Nanobody substitutions at the surface of a Vibrio diguanylate cyclase

The target is a diguanylate cyclase from the Vibrio harveyi group, possibly a single domain of it: MALILLDVDFFKPFNDNYGHIEGDRCLQALANQLKVTFSRSGEYVGRYGGEEFVILLGGTDANGAEKEAERIHKAILCLEYKHEYSSIESFVTVSQGVFVFQATGKENIADLYATADRALYTSKSRGRNTYTVVNAS

The starting binder is a nanobody (VHH): QVQLQESGGGLVQAGGSLRLSCAASGSTIRFFAMGWYRQAPGKQRELVAVIIVDFPFYADSVKGRFTISRDNAKNTVYLQMDSLRPEDTAVYYCNAVPPRGGGRQYWGQGTQVTVSS

Modelled complex:
Amino acid sequence: MALILLDVDFFKPFNDNYGHIEGDRCLQALANQLKVTFSRSGEYVGRYGGEEFVILLGGTDANGAEKEAERIHKAILCLEYKHEYSSIESFVTVSQGVFVFQATGKENIADLYATADRALYTSKSRGRNTYTVVNAS
Amino acid sequence: QVQLQESGGGLVQAGGSLRLSCAASGSTIRFFAMGWYRQAPGKQRELVAVIIVDFPFYADSVKGRFTISRDNAKNTVYLQMDSLRPEDTAVYYCNAVPPRGGGRQYWGQGTQVTVSS
Repeated sequence: MALILLDVDFFKPFNDNYGHIEGDRCLQALANQLKVTFSRSGEYVGRYGGEEFVILLGGTDANGAEKEAERIHKAILCLEYKHEYSSIESFVTVSQGVFVFQATGKENIADLYATADRALYTSKSRGRNTYTVVNAS
Repeated sequence: QVQLQESGGGLVQAGGSLRLSCAASGSTIRFFAMGWYRQAPGKQRELVAVIIVDFPFYADSVKGRFTISRDNAKNTVYLQMDSLRPEDTAVYYCNAVPPRGGGRQYWGQGTQVTVSS
């Protein structure tokens, strides 16, 4: 199983320069792209904050989770959603924290989120527009 | 501060059903990870069920018998417990984990479930 936390890079500058109406349109485009990318049984996509998304992938090991993180990376870039105020790209990019674990029924929910969030922070500190995979097993 | 109030516990015969409720106040739980834990006398607290966004998952011991759900309009999480067994006897606790709480979590005071043979 994989828990993926995803954050839109430089979204504050996006809103500050394009306005909140365009920001909302951008988030909707990202949400739609993620839902199209993850439309199979056992795959779930949701927003859990303003520019933050959560993705849950059942039946995924570490190699599978890395492939899905790469699919997300490519899917978002393929939108070619202009972001002239990003420090790293001409288009909107995302950073990802990926936690791969086995659902045993002994998991602490706060630890699941905290681990994926630390992985997301690592991706941001590595220059954004990337993913970091943590495997519990 | 989020406050969680469980209800719906009680005494039930084996094979029976109960529905636990966890009403939240102080914040919307729409984006929280919400869970149910239980603790039997002399045992460690164990996870029973969790719902993340709309994705539920369950401990192996309750799969197929228990169902977690949420009603965001009522700011409430439910645990439907069917085909109850004496080994399900425990205090059941509601747990809430905000998405960006830095490891913060909230607990209810618990509700007793007793399953008689």

The site spans target strands carrying Y44, E52, V54 and L56, a helical stretch carrying I109, A110 and Y113, and loop residues such as Y48. The nanobody meets this largely nonpolar surface with its three CDR loops and part of its framework. Numbering is sequential along each chain and follows no antibody scheme.

All structures and binding effects described here are computed predictions rather than measurements. Each mutant is made from, and compared with, the template, meaning the best design so far.

P99W/Q105Y, a pair of substitutions in CDR3, is predicted to impair binding. In the template, P99 rests against target Y48 and Q105 against target A110. The mutant cannot be placed reliably on the target. The larger rings may be hard to accommodate, but their effects cannot be separated, and neither is kept.

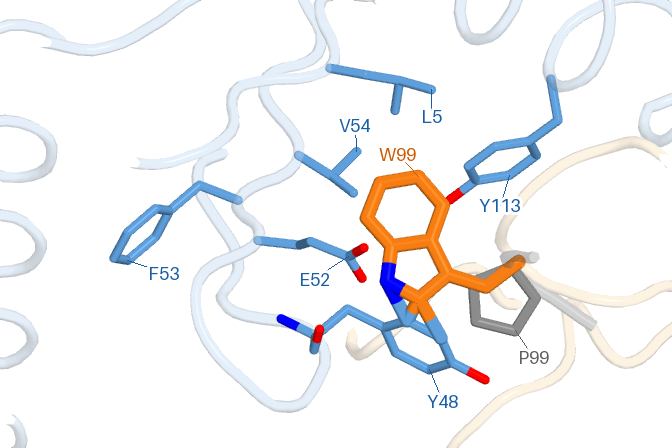
P99W is shown near target Y48, V54 and Y113, with the old side chain gray, the new one orange and target residues blue. The close-ups each come from a single predicted structure, whose polar contacts are dashed; only those that persist from model to model count as bonds in the text.

F55V/G103L, which alters CDR2 and CDR3, is predicted to diminish binding. Binder F55 lies against target M1, Y44 and L56, while G103 only grazes target A110. Valine offers less packing surface and leucine restricts a flexible backbone, so either could be responsible, but there is no dependable model of the complex. The template stays.

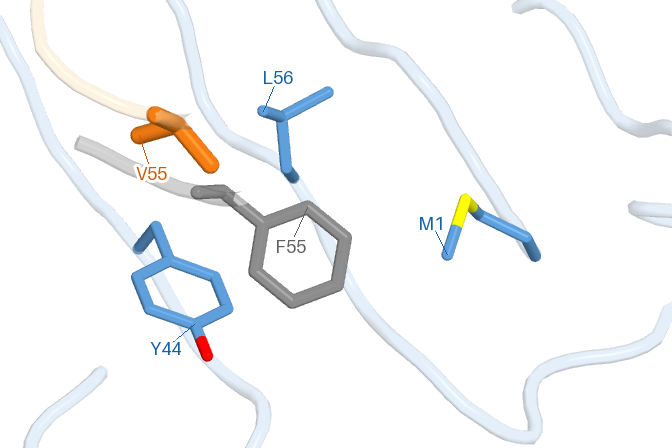
F55V is shown with target M1, Y44 and L56.

R100Y, in CDR3, is predicted to improve binding greatly. The arginine forms a salt bridge with target E52 but sits near the like charge of target K124. Tyrosine packs among target L5, Y48, E52 and L120 and hydrogen-bonds to the backbone of L6 and F53. This pocket appears to suit a ring with a polar tip better than a positive charge. Elsewhere, binder F31 gains contact with target G46 and a backbone hydrogen bond to Y113, and binder V53 reaches target L56. This mutant becomes the template.

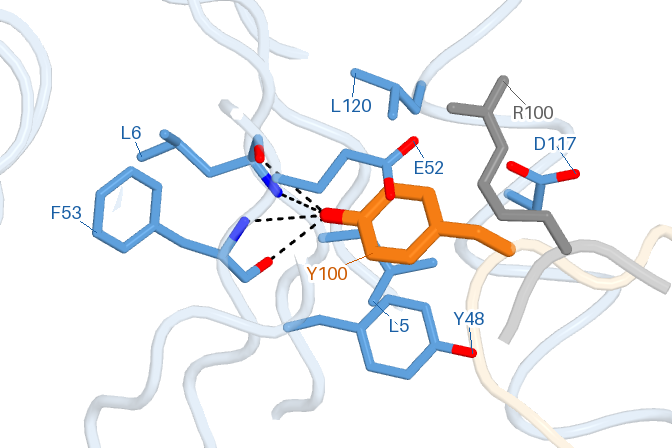
R100Y is shown with target L5, L6, Y48, E52, F53 and L120.

The CDR3 mutant P98A is predicted to bind far more weakly and is set aside. Proline and alanine both merely brush target Y48 and Y113, so the contacts do not explain the loss. Proline's constrained backbone may hold the loop in a shape that positions its neighbors.

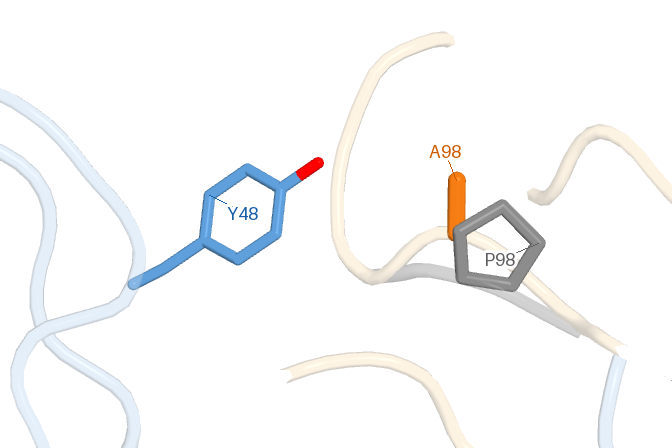
P98A is shown beside target Y48.

F57M, in CDR2, is predicted to be roughly neutral. Methionine keeps the ring's contacts with target F101 and A103 but loses M1. Binder L47 gains target E107, while binder F55 loses target Y44. A flexible nonpolar chain seems an adequate stand-in here, but the template retains F57.

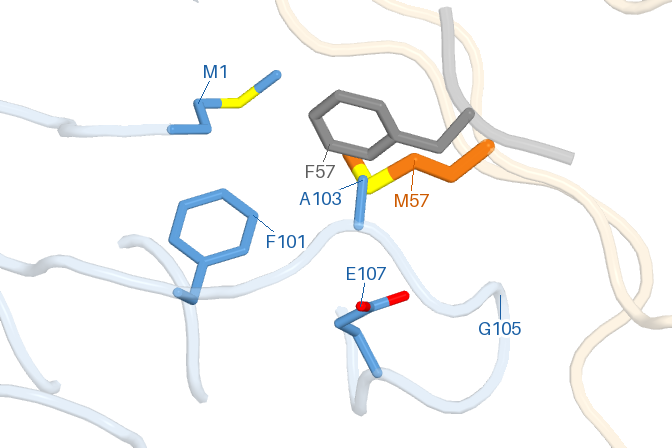
F57M is shown with target M1, F101 and A103.

For P99Y, in CDR3, the predicted effect is strongly deleterious. The template's proline nestles against target Y48, V54 and Y113, whereas the mutant has no trustworthy bound arrangement. Tyrosine may crowd this space or change the bend of the loop, and it is not kept.

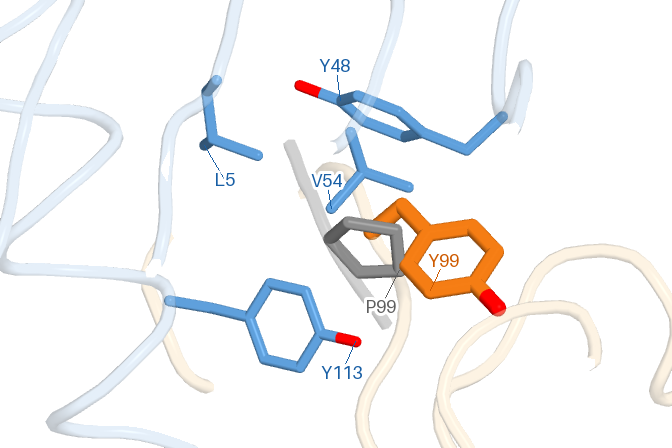
P99Y is shown with target L5, Y48, V54 and Y113.

Trimming a CDR2 side chain with I52V is predicted to leave binding about the same. Isoleucine touches target L56 and L112, and valine touches L56 and Y113. Binder F57 also picks up target I109, while binder V97 loses target A110. These exchanges plausibly balance, and I52 stays.

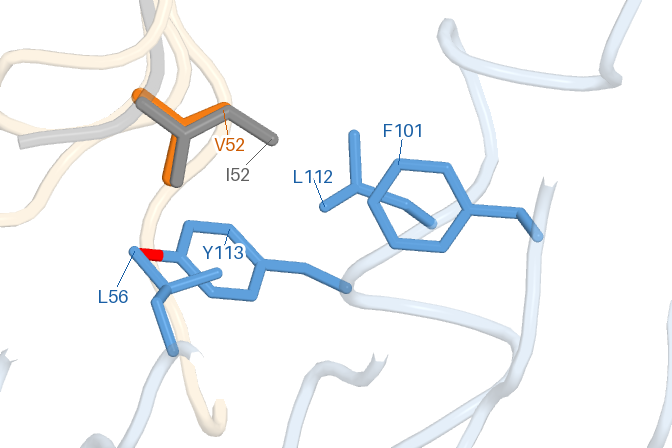
I52V is shown with target L56, L112 and Y113.

F55Q, also in CDR2, is predicted to impair binding. Phenylalanine covers target M1, G42, Y44, L56 and G58, of which glutamine retains only L56. A polar amide is probably a poor replacement for a broad ring on this patch, and the template keeps F55.

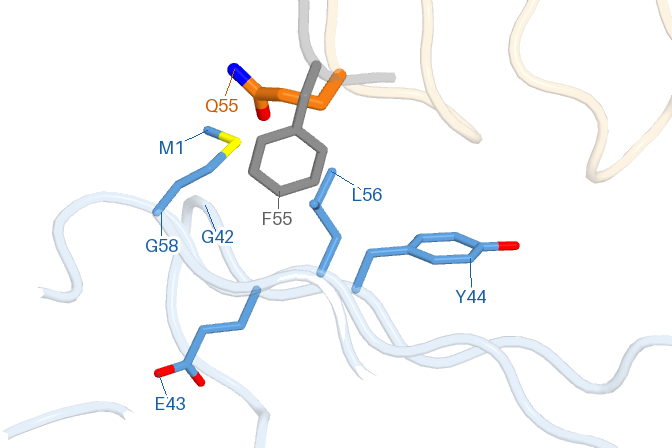
F55Q is shown with target M1, G42, Y44, L56 and G58.

Back in CDR3, P99I is predicted to diminish binding sharply and is dropped. No reliable complex emerges to show what replaces proline's packing against target Y48, V54 and Y113. Isoleucine is also nonpolar, which suggests that hydrophobicity alone is not enough here.

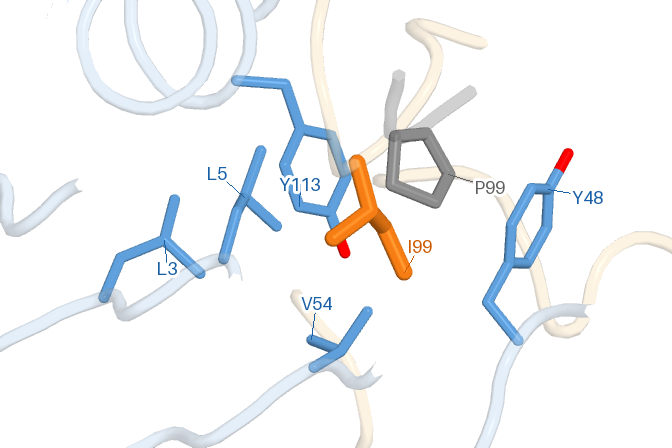
P99I is laid onto the template's pose, near target Y48, V54 and Y113.

With Y100G, the nanobody is predicted to bind much more weakly. Glycine removes the CDR3 ring that sits among target L5, Y48, E52 and L120, along with its hydroxyl. The mutant's placement is uncertain, but an emptied pocket is a likely cause. Y100 remains.

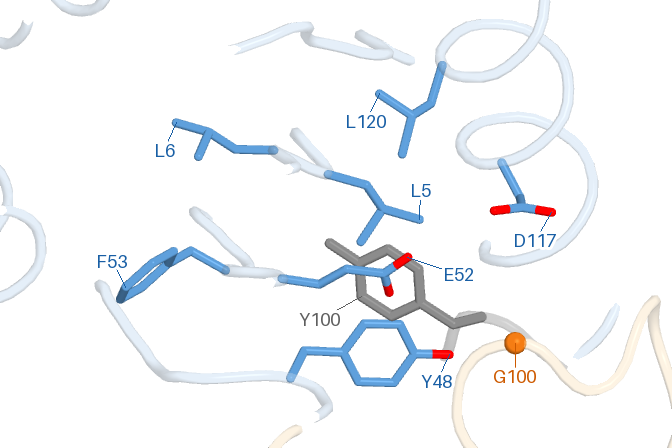
Y100G is shown with target L5, L6, Y48, E52, F53 and L120.

T28N/G101E, in CDR1 and CDR3, is predicted to boost binding. Neither original residue has a steady contact with the target, nor does N28. Binder E101 makes a backbone hydrogen bond to target D117. Replacing glycine may steady the loop, but neither substitution is tested alone, so neither can take the credit. Both enter the template.

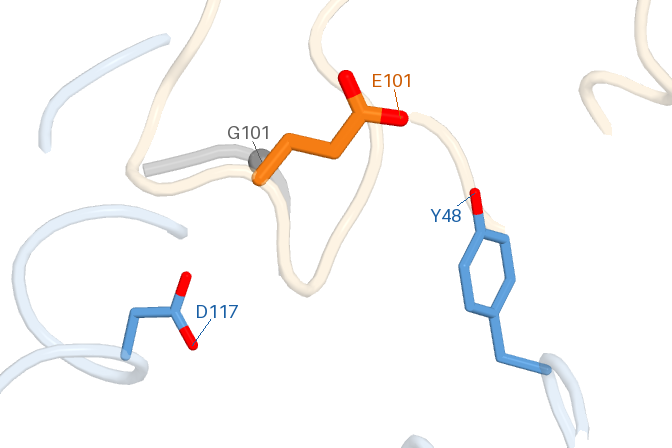
G101E is shown with target Y48 and D117.

P99M, in CDR3, is predicted to be highly deleterious. Proline still contacts target Y48, V54 and Y113 in this template, and the mutant yields no convincing complex. Even a pliable nonpolar chain apparently cannot reproduce proline's compact shape or backbone constraint, so P99 stays.

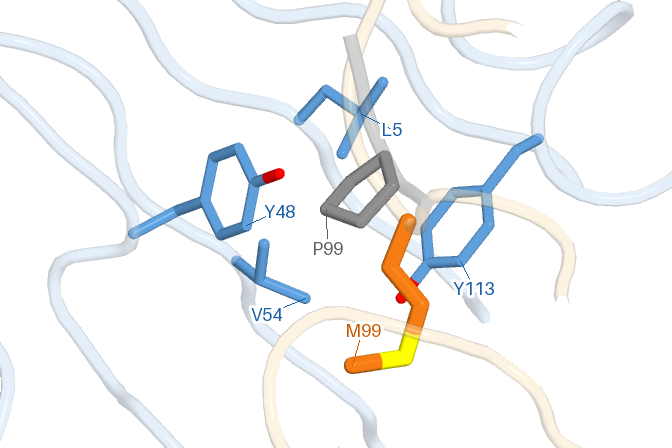
P99M is laid onto the template's pose, near target Y48, V54 and Y113.

The CDR3 pair P98I/E101R is predicted to impair binding severely. In the template, P98 skims target Y48 and Y113 and the E101 backbone bonds to target D117, but the mutant's contacts cannot be assigned with confidence. Loss of loop shape would agree with P98A, although the charge reversal may also matter. Neither substitution is carried forward.

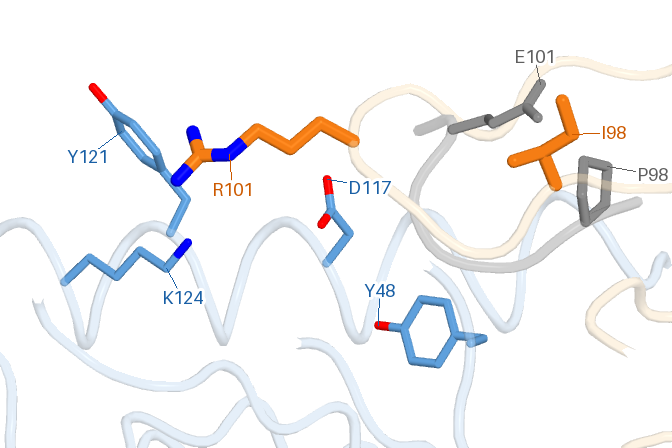
P98I/E101R is shown with target Y48, D117, Y121 and K124.

V50Y, in CDR2, is predicted to be beneficial. Valine touches only target I109. Tyrosine keeps that contact, extends to target E107 and L112, and hydrogen-bonds to E107. Its longer reach and polar tip appear to outweigh the contact lost between binder F57 and target F101. The template takes on Y50.

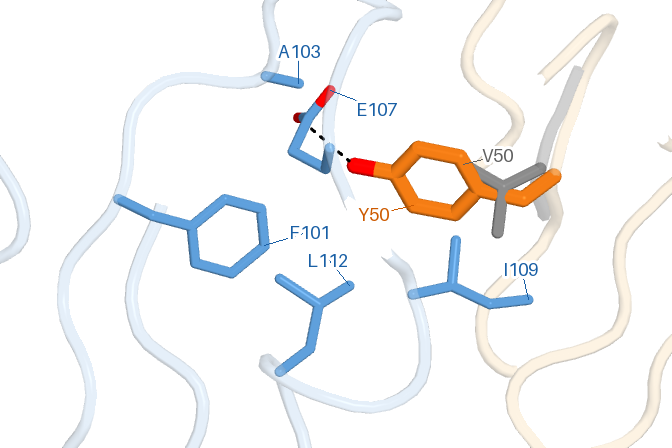
V50Y is shown with target E107, I109 and L112.

Y100I, in CDR3, is predicted to diminish binding greatly and is not kept. Isoleucine still touches target Y48 and E52, but loses L5, F53 and L120 and the hydrogen bonds to the L6 and F53 backbone. The backbone bond from binder G102 to target D117 also disappears. A short, branched chain with no hydroxyl seems unable to satisfy this pocket.

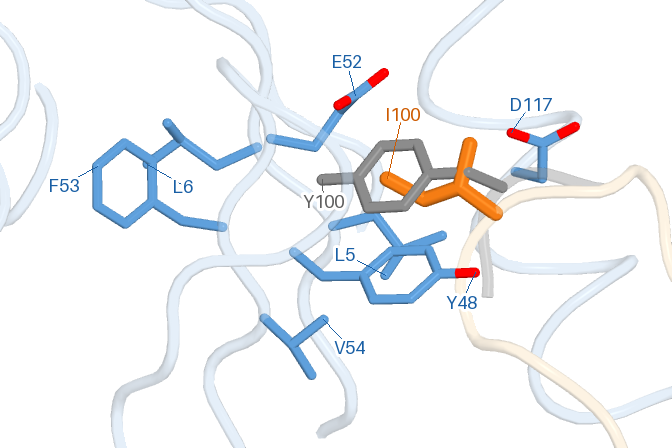
Y100I is shown with target L5, L6, Y48, E52, F53 and D117.

The best design overall carries T28N/V50Y/R100Y/G101E, has a confidently modelled interface, and is predicted to bind far more tightly than the starting nanobody: QVQLQESGGGLVQAGGSLRLSCAASGSNIRFFAMGWYRQAPGKQRELVAYIIVDFPFYADSVKGRFTISRDNAKNTVYLQMDSLRPEDTAVYYCNAVPPYEGGRQYWGQGTQVTVSS

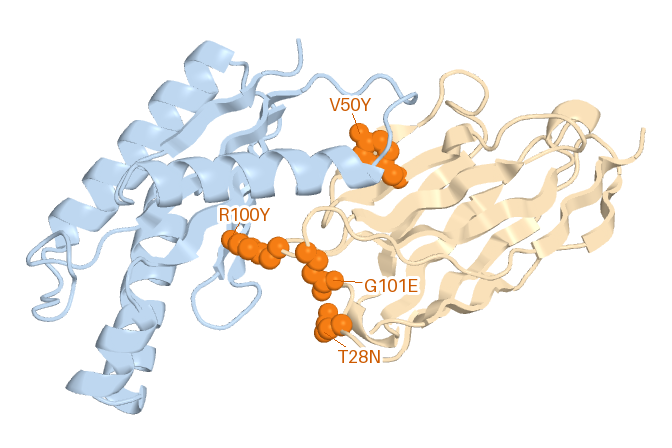
The final complex is shown with the target pale blue, the binder pale orange and side chains that differ from the start as orange spheres.

Against this target, the predictions chiefly favor tyrosine at binder position 100, packing among target L5, Y48, E52 and L120 and bonding to the strand backbone. Arginine, glycine and isoleucine all fare much worse. They also favor proline at binder positions 98 and 99, probably to shape CDR3 against target Y48, V54 and Y113. Binder N28 and E101 are favored as a pair, with their separate roles unresolved.

In CDR2, the predictions favor tyrosine at 50, reaching target E107, I109 and L112, and phenylalanine at 55, covering the patch around target Y44 and L56. Binder positions 52 and 57 tolerate the conservative nonpolar replacements tried. The changes to avoid are a smaller or polar side chain at 55, loss of the tyrosine at 100, and replacement of either CDR3 proline, even the one that hardly meets the target.